This site asks a binder to solve several chemical problems at once. Side by side on the target lie an exposed strand edge with backbone groups free to pair, an oily patch centred on a phenylalanine, a positively charged loop, and a helix that mixes greasy and acidic side chains. A good partner has to satisfy all of them with one small surface. The target is AhpF, a bacterial protein, and the sequence shown may be only one of its domains. The binder is a 66-residue miniprotein. Every structure and outcome here is computed; nobody has measured affinity, so each verdict on binding is a forecast.

Target sequence: MIQIDVPGFGELRLSHLVMDYNGTMACDGRLIDGVEALVRKVAQDLEVHVVTADTFGRVAQAVEGLPVSLHILGRKAQDLAKKEYVTTLGTSAVVSMGNGRNDGPMLKASRLGIALVQDEGASVTTLVSADIVCKEISHALALLLNPERLVATLRT

Starting binder sequence: QLTKEEAKEEFEEEIEEISKNHEVERIEEKESDDFITFLIYAVSPNGKPITISIIFLKKKSKKKKN

The two are predicted to dock like this:
């Protein structure tokens, strides 16, 4: 669990990290360098979930051996499916990460939403739905490893 | 959003893909108000266990007043 008080934003009591795969953890279907090591560190404190609309074959191979739960979404209404999944975990305990348009509802519903603007780009509606924007997945994961950065970014 | 029959068809396609390179040991079906979920317990090609969720958002029933 990550537990920290952020003046003006409230107390964070995070138990779950939910990440999209393509454009967030991966570029061109390949896991971004350094993500494995950071995910292993984050997984010591949070349950890590990977949600994806991509096919099993591409994603399962890339995350093989990582301490993550893999969740493959059906073809329809994927934005709502991601949001409802976070809701089943308890939105107050979730930090989520995404870049695509179908990540927006998930980021907005989560206690902490982090949008990634990397080589695959990001949807503007998803950026607007987030609390924080990061240019690298490594920086986003590092916020969870260094919670004082969350305080400095979000406090009033 | 899917009917249960549509979700079963998509699930059968996904389980066929998983089975090409993974040994499926157990499948559990769970249903909630919002989801139909298939939990797949499998062994990857390198012999490591993997758990996969396949999640379908259910088709909503009739809209209720109030």
């Amino acid at each position: 669990m990550i537990q920290i008080d952020v003046p003006g934003f409230g107390e964070l009591r995070l138990s779950h990290l939910v990440m999209d795969y393509n454009g967030t953890m991966a570029c061109d279907g390949r896991l971004i360098d350094g993500v494995e090591a950071l995910v292993r560190k984050v997984a010591q404190d949070l349950e890590v979930h990977v949600v994806t609309a991509d096919t099993f074959g591409r994603v399962a191979q890339a995350v093989e051996g990582l301490p993550v739960s893999l969740h493959i979404l059906g073809r329809k209404a994927q934005d709502l499916a991601k949001k409802e999944y976070v809701t089943t975990l308890g939105t107050s305990a979730v930090v989520s990460m995404g870049n695509g348009r179908n990540d927006g509802p998930m980021l907005k519903a989560s206690r902490l939403g982090i949008a990634l603007v990397q080589d695959e780009g990001a949807s503007v509606t998803t950026l607007v739905s987030a609390d924080i924007v990061c240019k690298e997945i490594s920086h986003a994961l590092a916020l969870l490893l260094n919670p004082e950065r969350l305080v400095a970014t979000l406090r009033t | 959003q899917l009917t249960k029959e549509e979700a079963k068809e998509e699930f059968e396609e996904e389980i066929e893909e998983i089975s090409k390179n993974h040994e499926v040991e157990r499948i559990e079906e769970k249903e909630s108000d919002d989801f139909i979920t298939f939990l797949i317990y499998a062994v990857s090609p390198n012999g490591k266990p993997i758990t996969i969720s396949i999640i379908f958002l259910k088709k909503k029933s009739k809209k209720k007043k109030n």

On the target, the strand edge runs through Leu70, His71, Ile72 and Leu73, with Phe56 close by. Gly74, Arg75, Lys76 and Ala77 form the loop that follows, and Leu80, Ala81, Glu84, Tyr85 and Thr88 line the helix. Glu64 sits in another loop. The binder's third strand pairs with the target's strand edge, its first helix faces Arg75 and Phe56, and its second strand reaches toward the target's helix and Glu64. Each variant below is compared with the working design, meaning the best one so far, which at first is the starting binder.

### S44D

Q: Is the S44D variant, a substitution in the binder's second strand, worth pursuing for binding?

A: No, it is predicted to bind worse, and the working design stays as it is. The binder's Ser44 hydrogen-bonds to the target's Glu64. With Asp44 the model doesn't settle on a trustworthy pose, so the new contacts are unknown. A tentative inference is that a negative side chain is a poor neighbour for the equally negative Glu64.

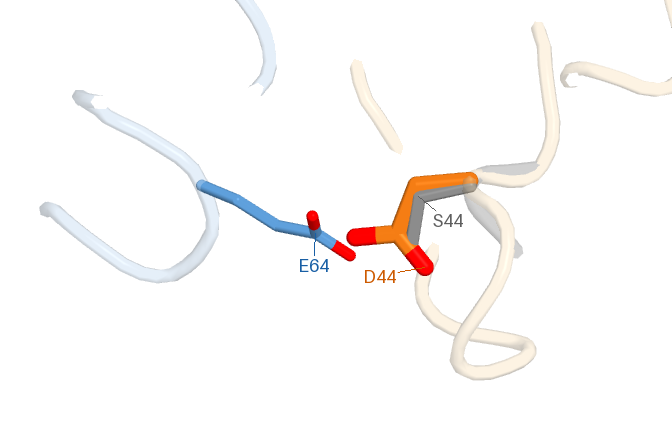
Close-up of S44D, with the variant laid onto the earlier design's pose: old side chain gray, new one orange, target residue Glu64 blue. In every panel, a dashed line is a polar contact in that particular model; the description keeps to bonds found in a majority of the models.

### Q1W with D34R

Q: Do Q1W and D34R, two substitutions in binder loops, together make the binder–target association less stable?

A: No, predicted stability is about the same, so neither substitution is carried forward. The binder's Gln1 only grazes the target's Lys76, Ala77 and Leu80, while Trp1 settles against Leu80. Asp34 sits near the target's Glu84, a pairing of like charges, and Arg34 turns it into a salt bridge. Both changes look favourable on paper, and the contacts don't explain why the prediction fails to improve.

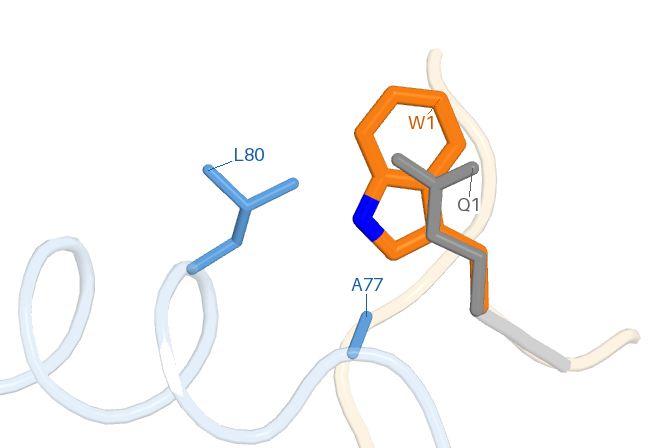
Close-up of Q1W beside the target's Ala77 and Leu80.

### I18M with I52V

Q: Do I18M, in the binder's first helix, and I52V, in its third strand, bring about stronger binding than that of the working design?

A: Yes, stronger binding is predicted, and both substitutions join the working design. Met18 keeps Ile18's contact with the target's Phe56. Val52 still covers Phe56 and Ile72 and adds Leu70. Elsewhere, the binder's Glu14 now packs on Phe56 and its side chain hydrogen-bonds to that residue's backbone, while Ile50 also reaches Phe56. The fuller cover over this oily patch may be what helps, but the pair is tried together, so neither substitution can claim the gain.

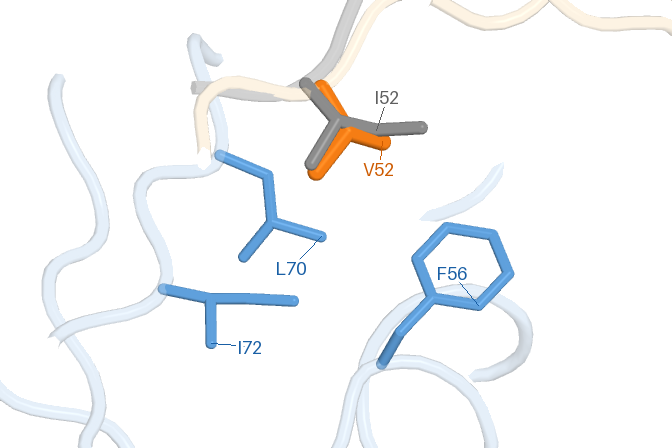
Close-up of I52V with the target's Phe56, Leu70 and Ile72.

### I54F

Q: Is the I54F variant, changed in the binder's third strand, worth pursuing for binding?

A: Yes, it is predicted to bind better, and Phe54 enters the working design. Ile54 just brushes the target's Ile72, whereas Phe54 lies against both Phe56 and Ile72. The binder's Glu10 also gains contact with Gly74. There are costs: Leu2 loses Lys76, and Glu14 loses its contacts with Phe56. The likely reason for the net gain is that a larger, aromatic side chain buries more of the greasy surface.

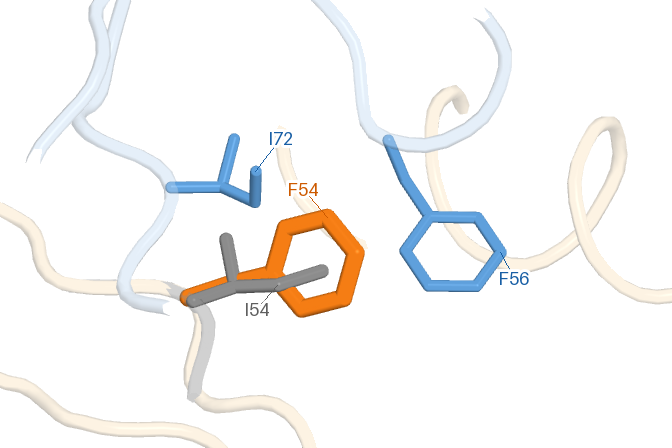
Close-up of I54F with the target's Phe56 and Ile72.

### E10D

Q: Does E10D, in the binder's first helix, make the association less stable?

A: Yes, the association is predicted to become less stable, and Glu10 is kept. Glu10 does three jobs: it packs on the target's Gly74 and Arg75, forms a salt bridge with Arg75, and hydrogen-bonds through its side chain to Arg75's backbone. Asp10 holds no lasting contact with the target. The binder's Glu13 loses its own salt bridge with Arg75 too, although Ser53 gains packing on His71. Since the charge is unchanged, the shorter side chain is the probable culprit.

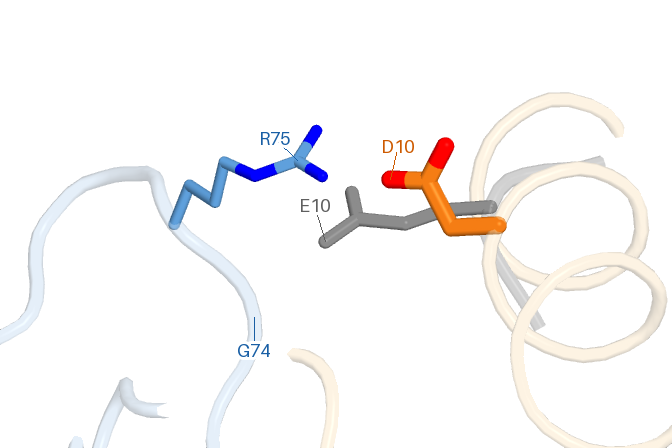
Close-up of E10D with the target's Gly74 and Arg75.

### N46K with F56V

Q: Do N46K, in a binder loop, and F56V, in the binder's third strand, bring about stronger binding than that of the working design?

A: No, binding is predicted to weaken, and both substitutions are dropped. The binder's Asn46 hydrogen-bonds to the target's Glu64, while Lys46 merely packs against it, with no salt bridge seen. The binder's Phe56 rests on the target's Gly74, and Val56 loses that contact. Nearby, Ser32 gains a hydrogen bond to Glu84 and Phe35 shifts from Tyr85 toward Leu80 and Ala81. Lost contacts at both positions fit the result, but the blame can't be divided between them.

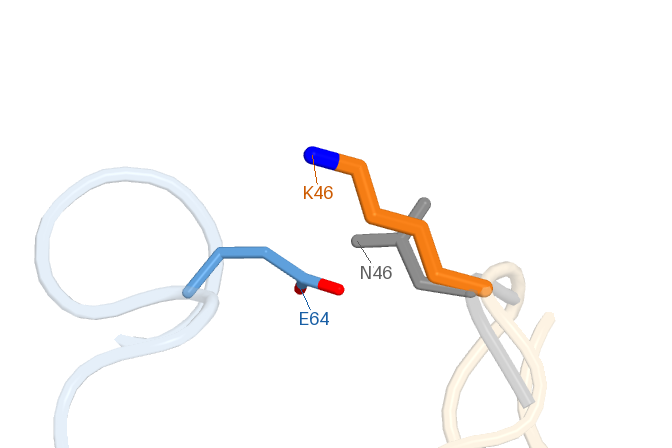
Close-up of N46K at the target's Glu64, with the old binder laid onto the new pose.

### F56L with L57F

Q: Is the variant carrying F56L and L57F, neighbours in the binder's third strand, worth pursuing for binding?

A: Not for binding; the prediction is essentially unchanged, and the working design stands. Leu56 only skims the target's Gly74, where the binder's Phe56 packs on it. Leu57 covers Leu80, Ala81 and Glu84 on the target's helix, but Phe57 turns to Lys76 and Ala77. Phe35 partly makes up for this by reaching Leu80 and Ala81, though it gives up Tyr85 and Thr88. Contacts are traded rather than simply lost, which may be why the prediction holds level.

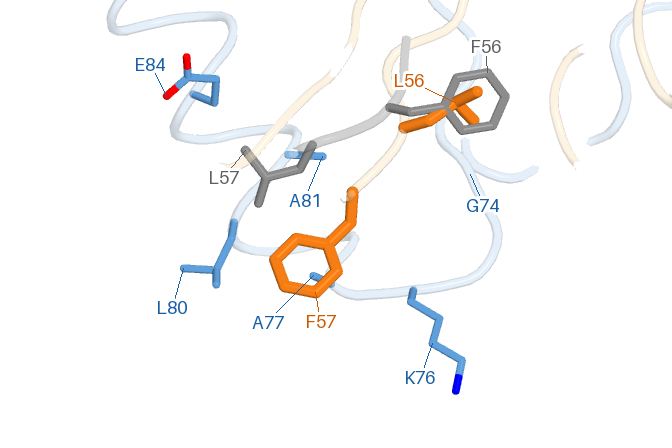
Close-up of L57F and F56L with the target's Gly74, Lys76, Ala77, Leu80, Ala81 and Glu84.

### S53M

Q: Does S53M, in the middle of the binder's third strand, make the association less stable?

A: Yes, the association is predicted to become much less stable, and Ser53 stays. Ser53's backbone pairs with the backbones of the target's Leu70 and Ile72, and the residue also hydrogen-bonds to His71. No reliable pose emerges for Met53, so what replaces those contacts can't be read. Methionine is bulkier and its side chain can't supply serine's hydroxyl, a reasonable explanation for the large drop.

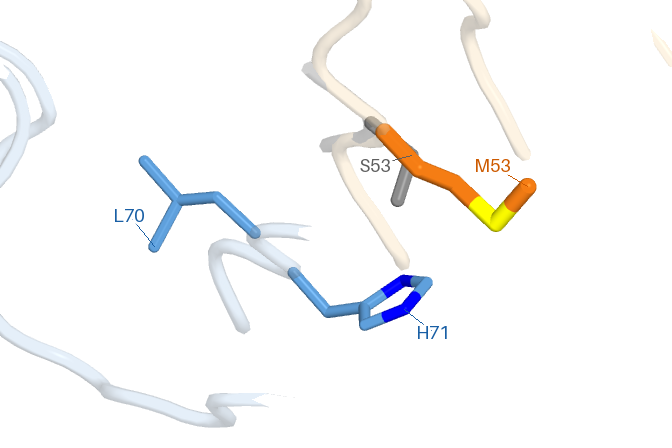
Close-up of S53M with the target's Leu70 and His71.

### E10W with F35A

Q: Do E10W, in the binder's first helix, and F35A, in its second strand, bring about stronger binding than that of the working design?

A: No, binding is predicted to weaken, and neither substitution is kept. Trp10 still packs on the target's Gly74 and Arg75, but Glu10's salt bridge and hydrogen bond disappear. Phe35 lies against Glu84, Tyr85 and Thr88, while the small Ala35 has no steady contact. Ile55 picks up Leu73 in passing. Lost charge pairing and lost packing could each contribute, and this double variant can't separate them.

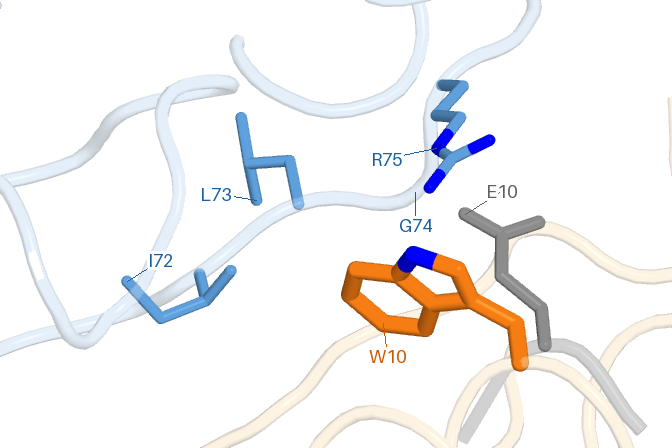
Close-up of E10W with the target's Ile72, Leu73, Gly74 and Arg75.

### E10T

Q: Is the E10T variant, again in the binder's first helix, worth pursuing for binding?

A: No, it is predicted to bind worse, and Glu10 remains. Thr10 makes no steady contact, so the packing, salt bridge and hydrogen bond at the target's Arg75 all go. Glu13's salt bridge with Arg75 vanishes as well, Phe35 leaves Tyr85 and Leu57 leaves Ala81. New packing by Asn46 on Glu64 and by Ile55 on Leu73 doesn't make up the difference. Threonine is both shorter and uncharged, so it is poorly equipped to hold an arginine.

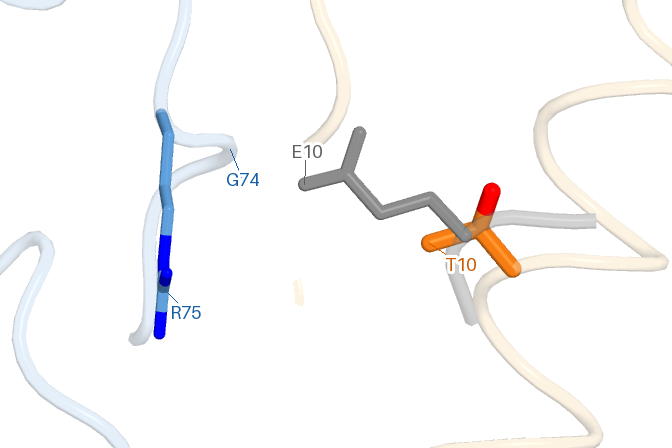
Close-up of E10T with the target's Gly74 and Arg75.

### F35L

Q: Does F35L, in the binder's second strand, make the association less stable?

A: No, the association is predicted to become more stable, and Leu35 is carried forward. The contacts don't explain why. Phe35 packs on the target's Glu84, Tyr85 and Thr88, whereas Leu35 keeps only Glu84. The one listed gain is that the neighbouring Asp34 now packs on Glu84 too.

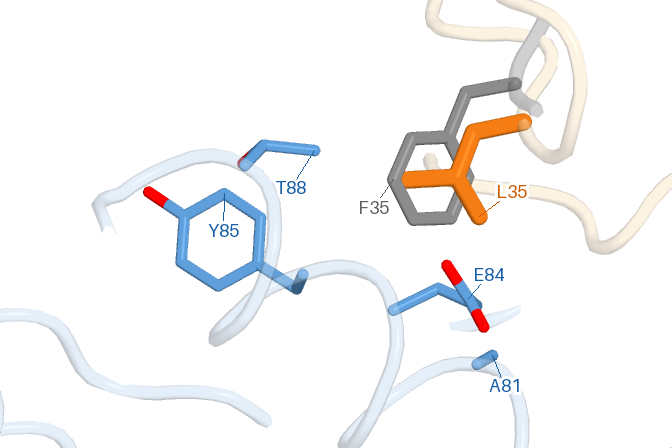
Close-up of F35L with the target's Ala81, Glu84, Tyr85 and Thr88.

### E14R

Q: Does E14R, in the binder's first helix, bring about stronger binding than that of the working design?

A: No; predicted binding matches the working design, which keeps Glu14. Glu14 does little more than touch the target's Phe56. Arg14's side chain hydrogen-bonds to the backbone of Leu73, but it also brings a positive charge near Arg75, and Phe54 loses its contact with Phe56. The new bond is plausibly offset by those drawbacks.

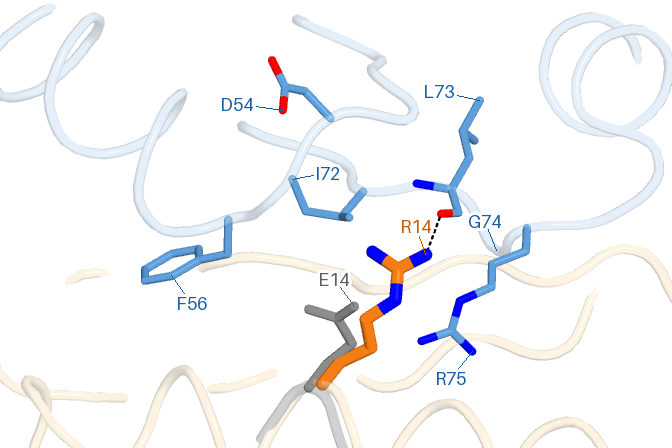
Close-up of E14R with the target's Asp54, Phe56, Ile72, Leu73, Gly74 and Arg75.

### I55L

Q: Is the I55L variant, in the binder's third strand, worth pursuing for binding?

A: Not for binding; it is predicted to be unchanged, and Ile55 stays. Both residues pack on the target's His71 and Tyr85, and both pair backbone to backbone with Ile72 and Gly74. Leu55 adds Leu73, while Phe54 next door loses Phe56. Isoleucine and leucine are equally greasy and equal in size, so a near tie is unsurprising.

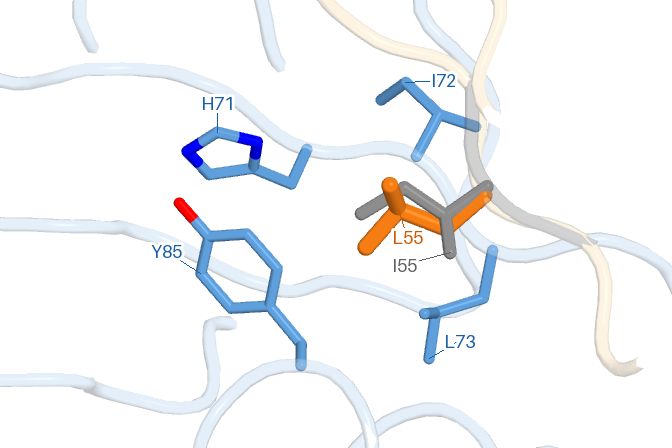
Close-up of I55L with the target's His71, Ile72, Leu73 and Tyr85.

### F54E

Q: Does F54E, in the binder's third strand, make the association less stable?

A: Yes, the association is predicted to become far less stable, and Phe54 is retained. Phe54 packs on the target's Phe56 and Ile72. The model gives no dependable pose for Glu54, so its contacts stay unknown. The probable cause is that a charged side chain is badly suited to a place where an aromatic ring meets oily neighbours.

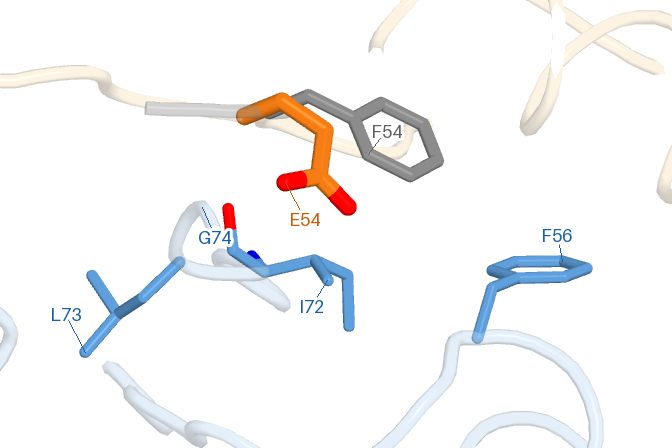
Close-up of F54E, with the variant laid onto the earlier design's pose, and the target's Phe56, Ile72, Leu73 and Gly74.

### H22Y with S44D

Q: Do H22Y, in a binder loop, and S44D, in the second strand, bring about stronger binding than that of the working design?

A: No; predicted binding matches the working design, and neither substitution is adopted. Tyr22 keeps His22's packing on the target's Phe56. Asp44 swaps Ser44's hydrogen bond to Glu64 for a nearby like charge. S44D alone looked harmful in the starting binder, yet no net penalty appears here. Tyr22 or the altered background might compensate, but this variant can't say which.

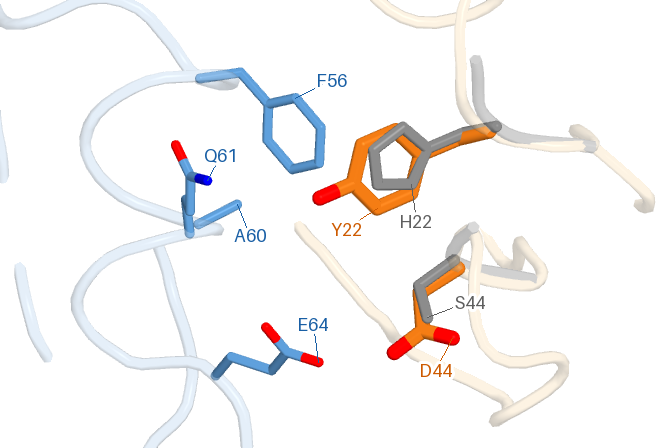
Close-up of H22Y and S44D with the target's Phe56, Ala60, Gln61 and Glu64.

### V52S

Q: Is the V52S variant, in the binder's third strand, worth pursuing for binding?

A: No, it is predicted to bind far worse, and Val52 stays. Val52 packs on the target's Phe56 and Leu70. Ser52 leaves both, packing on Ile72 instead and hydrogen-bonding through its side chain to that residue's backbone. Glu10 also loses its packing on Gly74. A small polar side chain is a weak substitute for a greasy one here, and the added hydrogen bond doesn't appear to repay the loss.

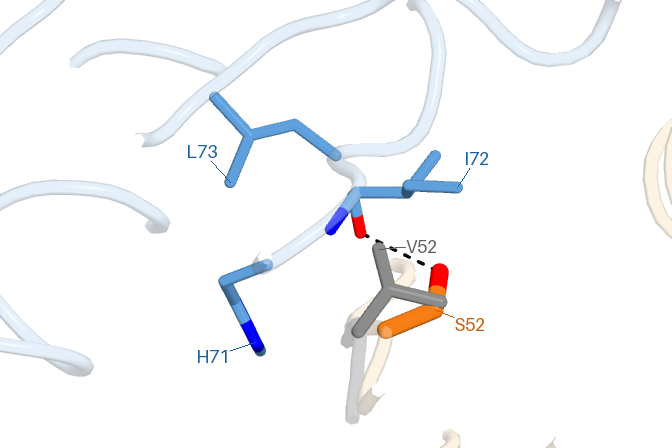
Close-up of V52S with the target's His71, Ile72 and Leu73, and the old binder laid onto the new pose.

### K48L

Q: Does K48L, in the binder's third strand, make the association less stable?

A: No, predicted stability is about the same, and Lys48 stays. Lys48 hardly meets the target's Glu64, despite their opposite charges, while Leu48 packs on it. Greasy contact with an acidic side chain is probably worth little.

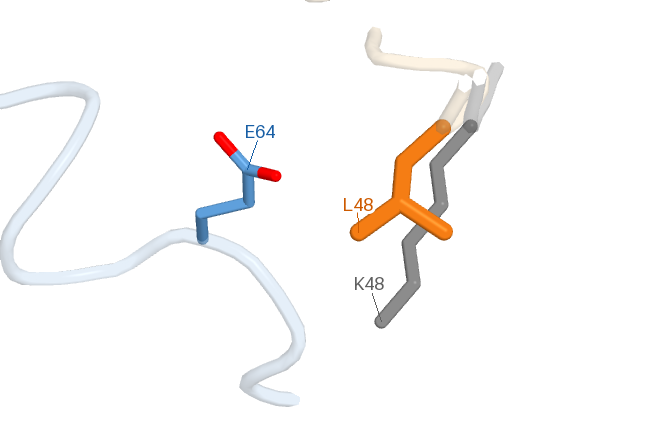
Close-up of K48L with the target's Glu64.

### L57V

Q: Does L57V, in the binder's third strand, bring about stronger binding than that of the working design?

A: No; predicted binding matches the working design, so Leu57 remains. Leu57 packs on the target's Ala77, Leu80, Ala81 and Glu84. The smaller Val57 gives up Glu84 but holds the other three. Keeping the greasy part of the contact is probably enough to preserve the prediction.

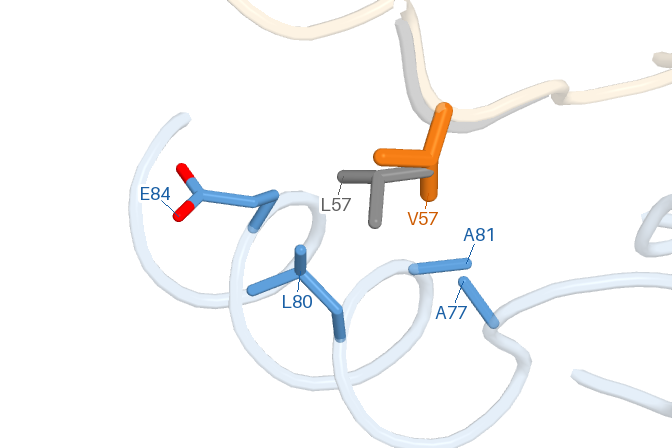
Close-up of L57V with the target's Ala77, Leu80, Ala81 and Glu84.

### E10D in the updated design

Q: Is the E10D variant, tried again now that the binder carries Leu35, worth pursuing for binding?

A: No, it is again predicted to bind worse, and Glu10 stays. Asp10 once more loses the packing on the target's Gly74 and Arg75, along with the salt bridge and hydrogen bond to Arg75. This time no loss of Glu13's salt bridge accompanies it, which strengthens the inference that the length of residue 10 itself matters.

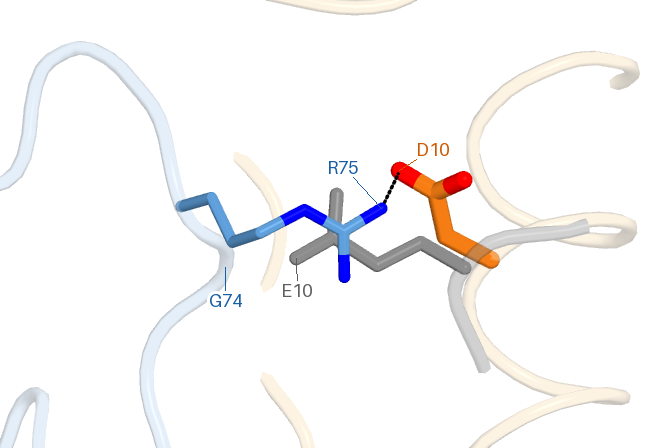
Close-up of E10D with the target's Gly74 and Arg75.

### The resulting design

The overall best is the starting binder with I18M, F35L, I52V and I54F. It is predicted to bind far better than the start, with a confidently modelled interface.

Final binder sequence: QLTKEEAKEEFEEEIEEMSKNHEVERIEEKESDDLITFLIYAVSPNGKPITVSFIFLKKKSKKKKN

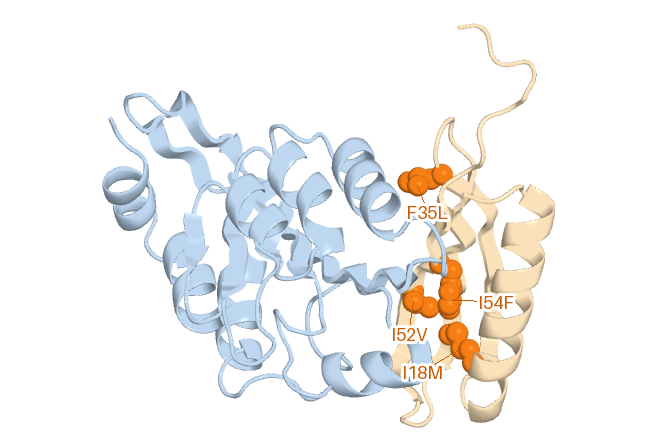
The whole final complex, target pale blue and binder pale orange, with the side chains that differ from the start shown as orange spheres.

### What this target wants from a binder

The predictions favor a third strand that pairs with the target's strand edge and lays greasy side chains over Phe56. Position 54 wants a large aromatic: Phe is preferred to Ile, and Glu fares far worse. Position 52 wants a greasy side chain such as Val, not Ser; whether Val beats Ile is unsettled, because that substitution arrives with I18M. Position 53 favors Ser over the bulkier Met.

At Arg75, position 10 wants an acid with glutamate's reach. Asp is too short and Thr lacks the charge; Trp also does worse, though only alongside F35A. Against the target's helix, Leu is favored over Phe at position 35, for reasons the contacts leave open, while position 57 accepts Leu or Val. Position 55 takes Ile or Leu equally well.

Near Glu64 the lessons are softer. Ser44 and Asn46 both hydrogen-bond to it, but S44D hurts in one setting and not in another, and N46K is tried only with F56V. Above all, the predictions advise against putting charged or small polar side chains into the oily patch, or shortening the acid that holds Arg75. An added contact is no guarantee of a gain.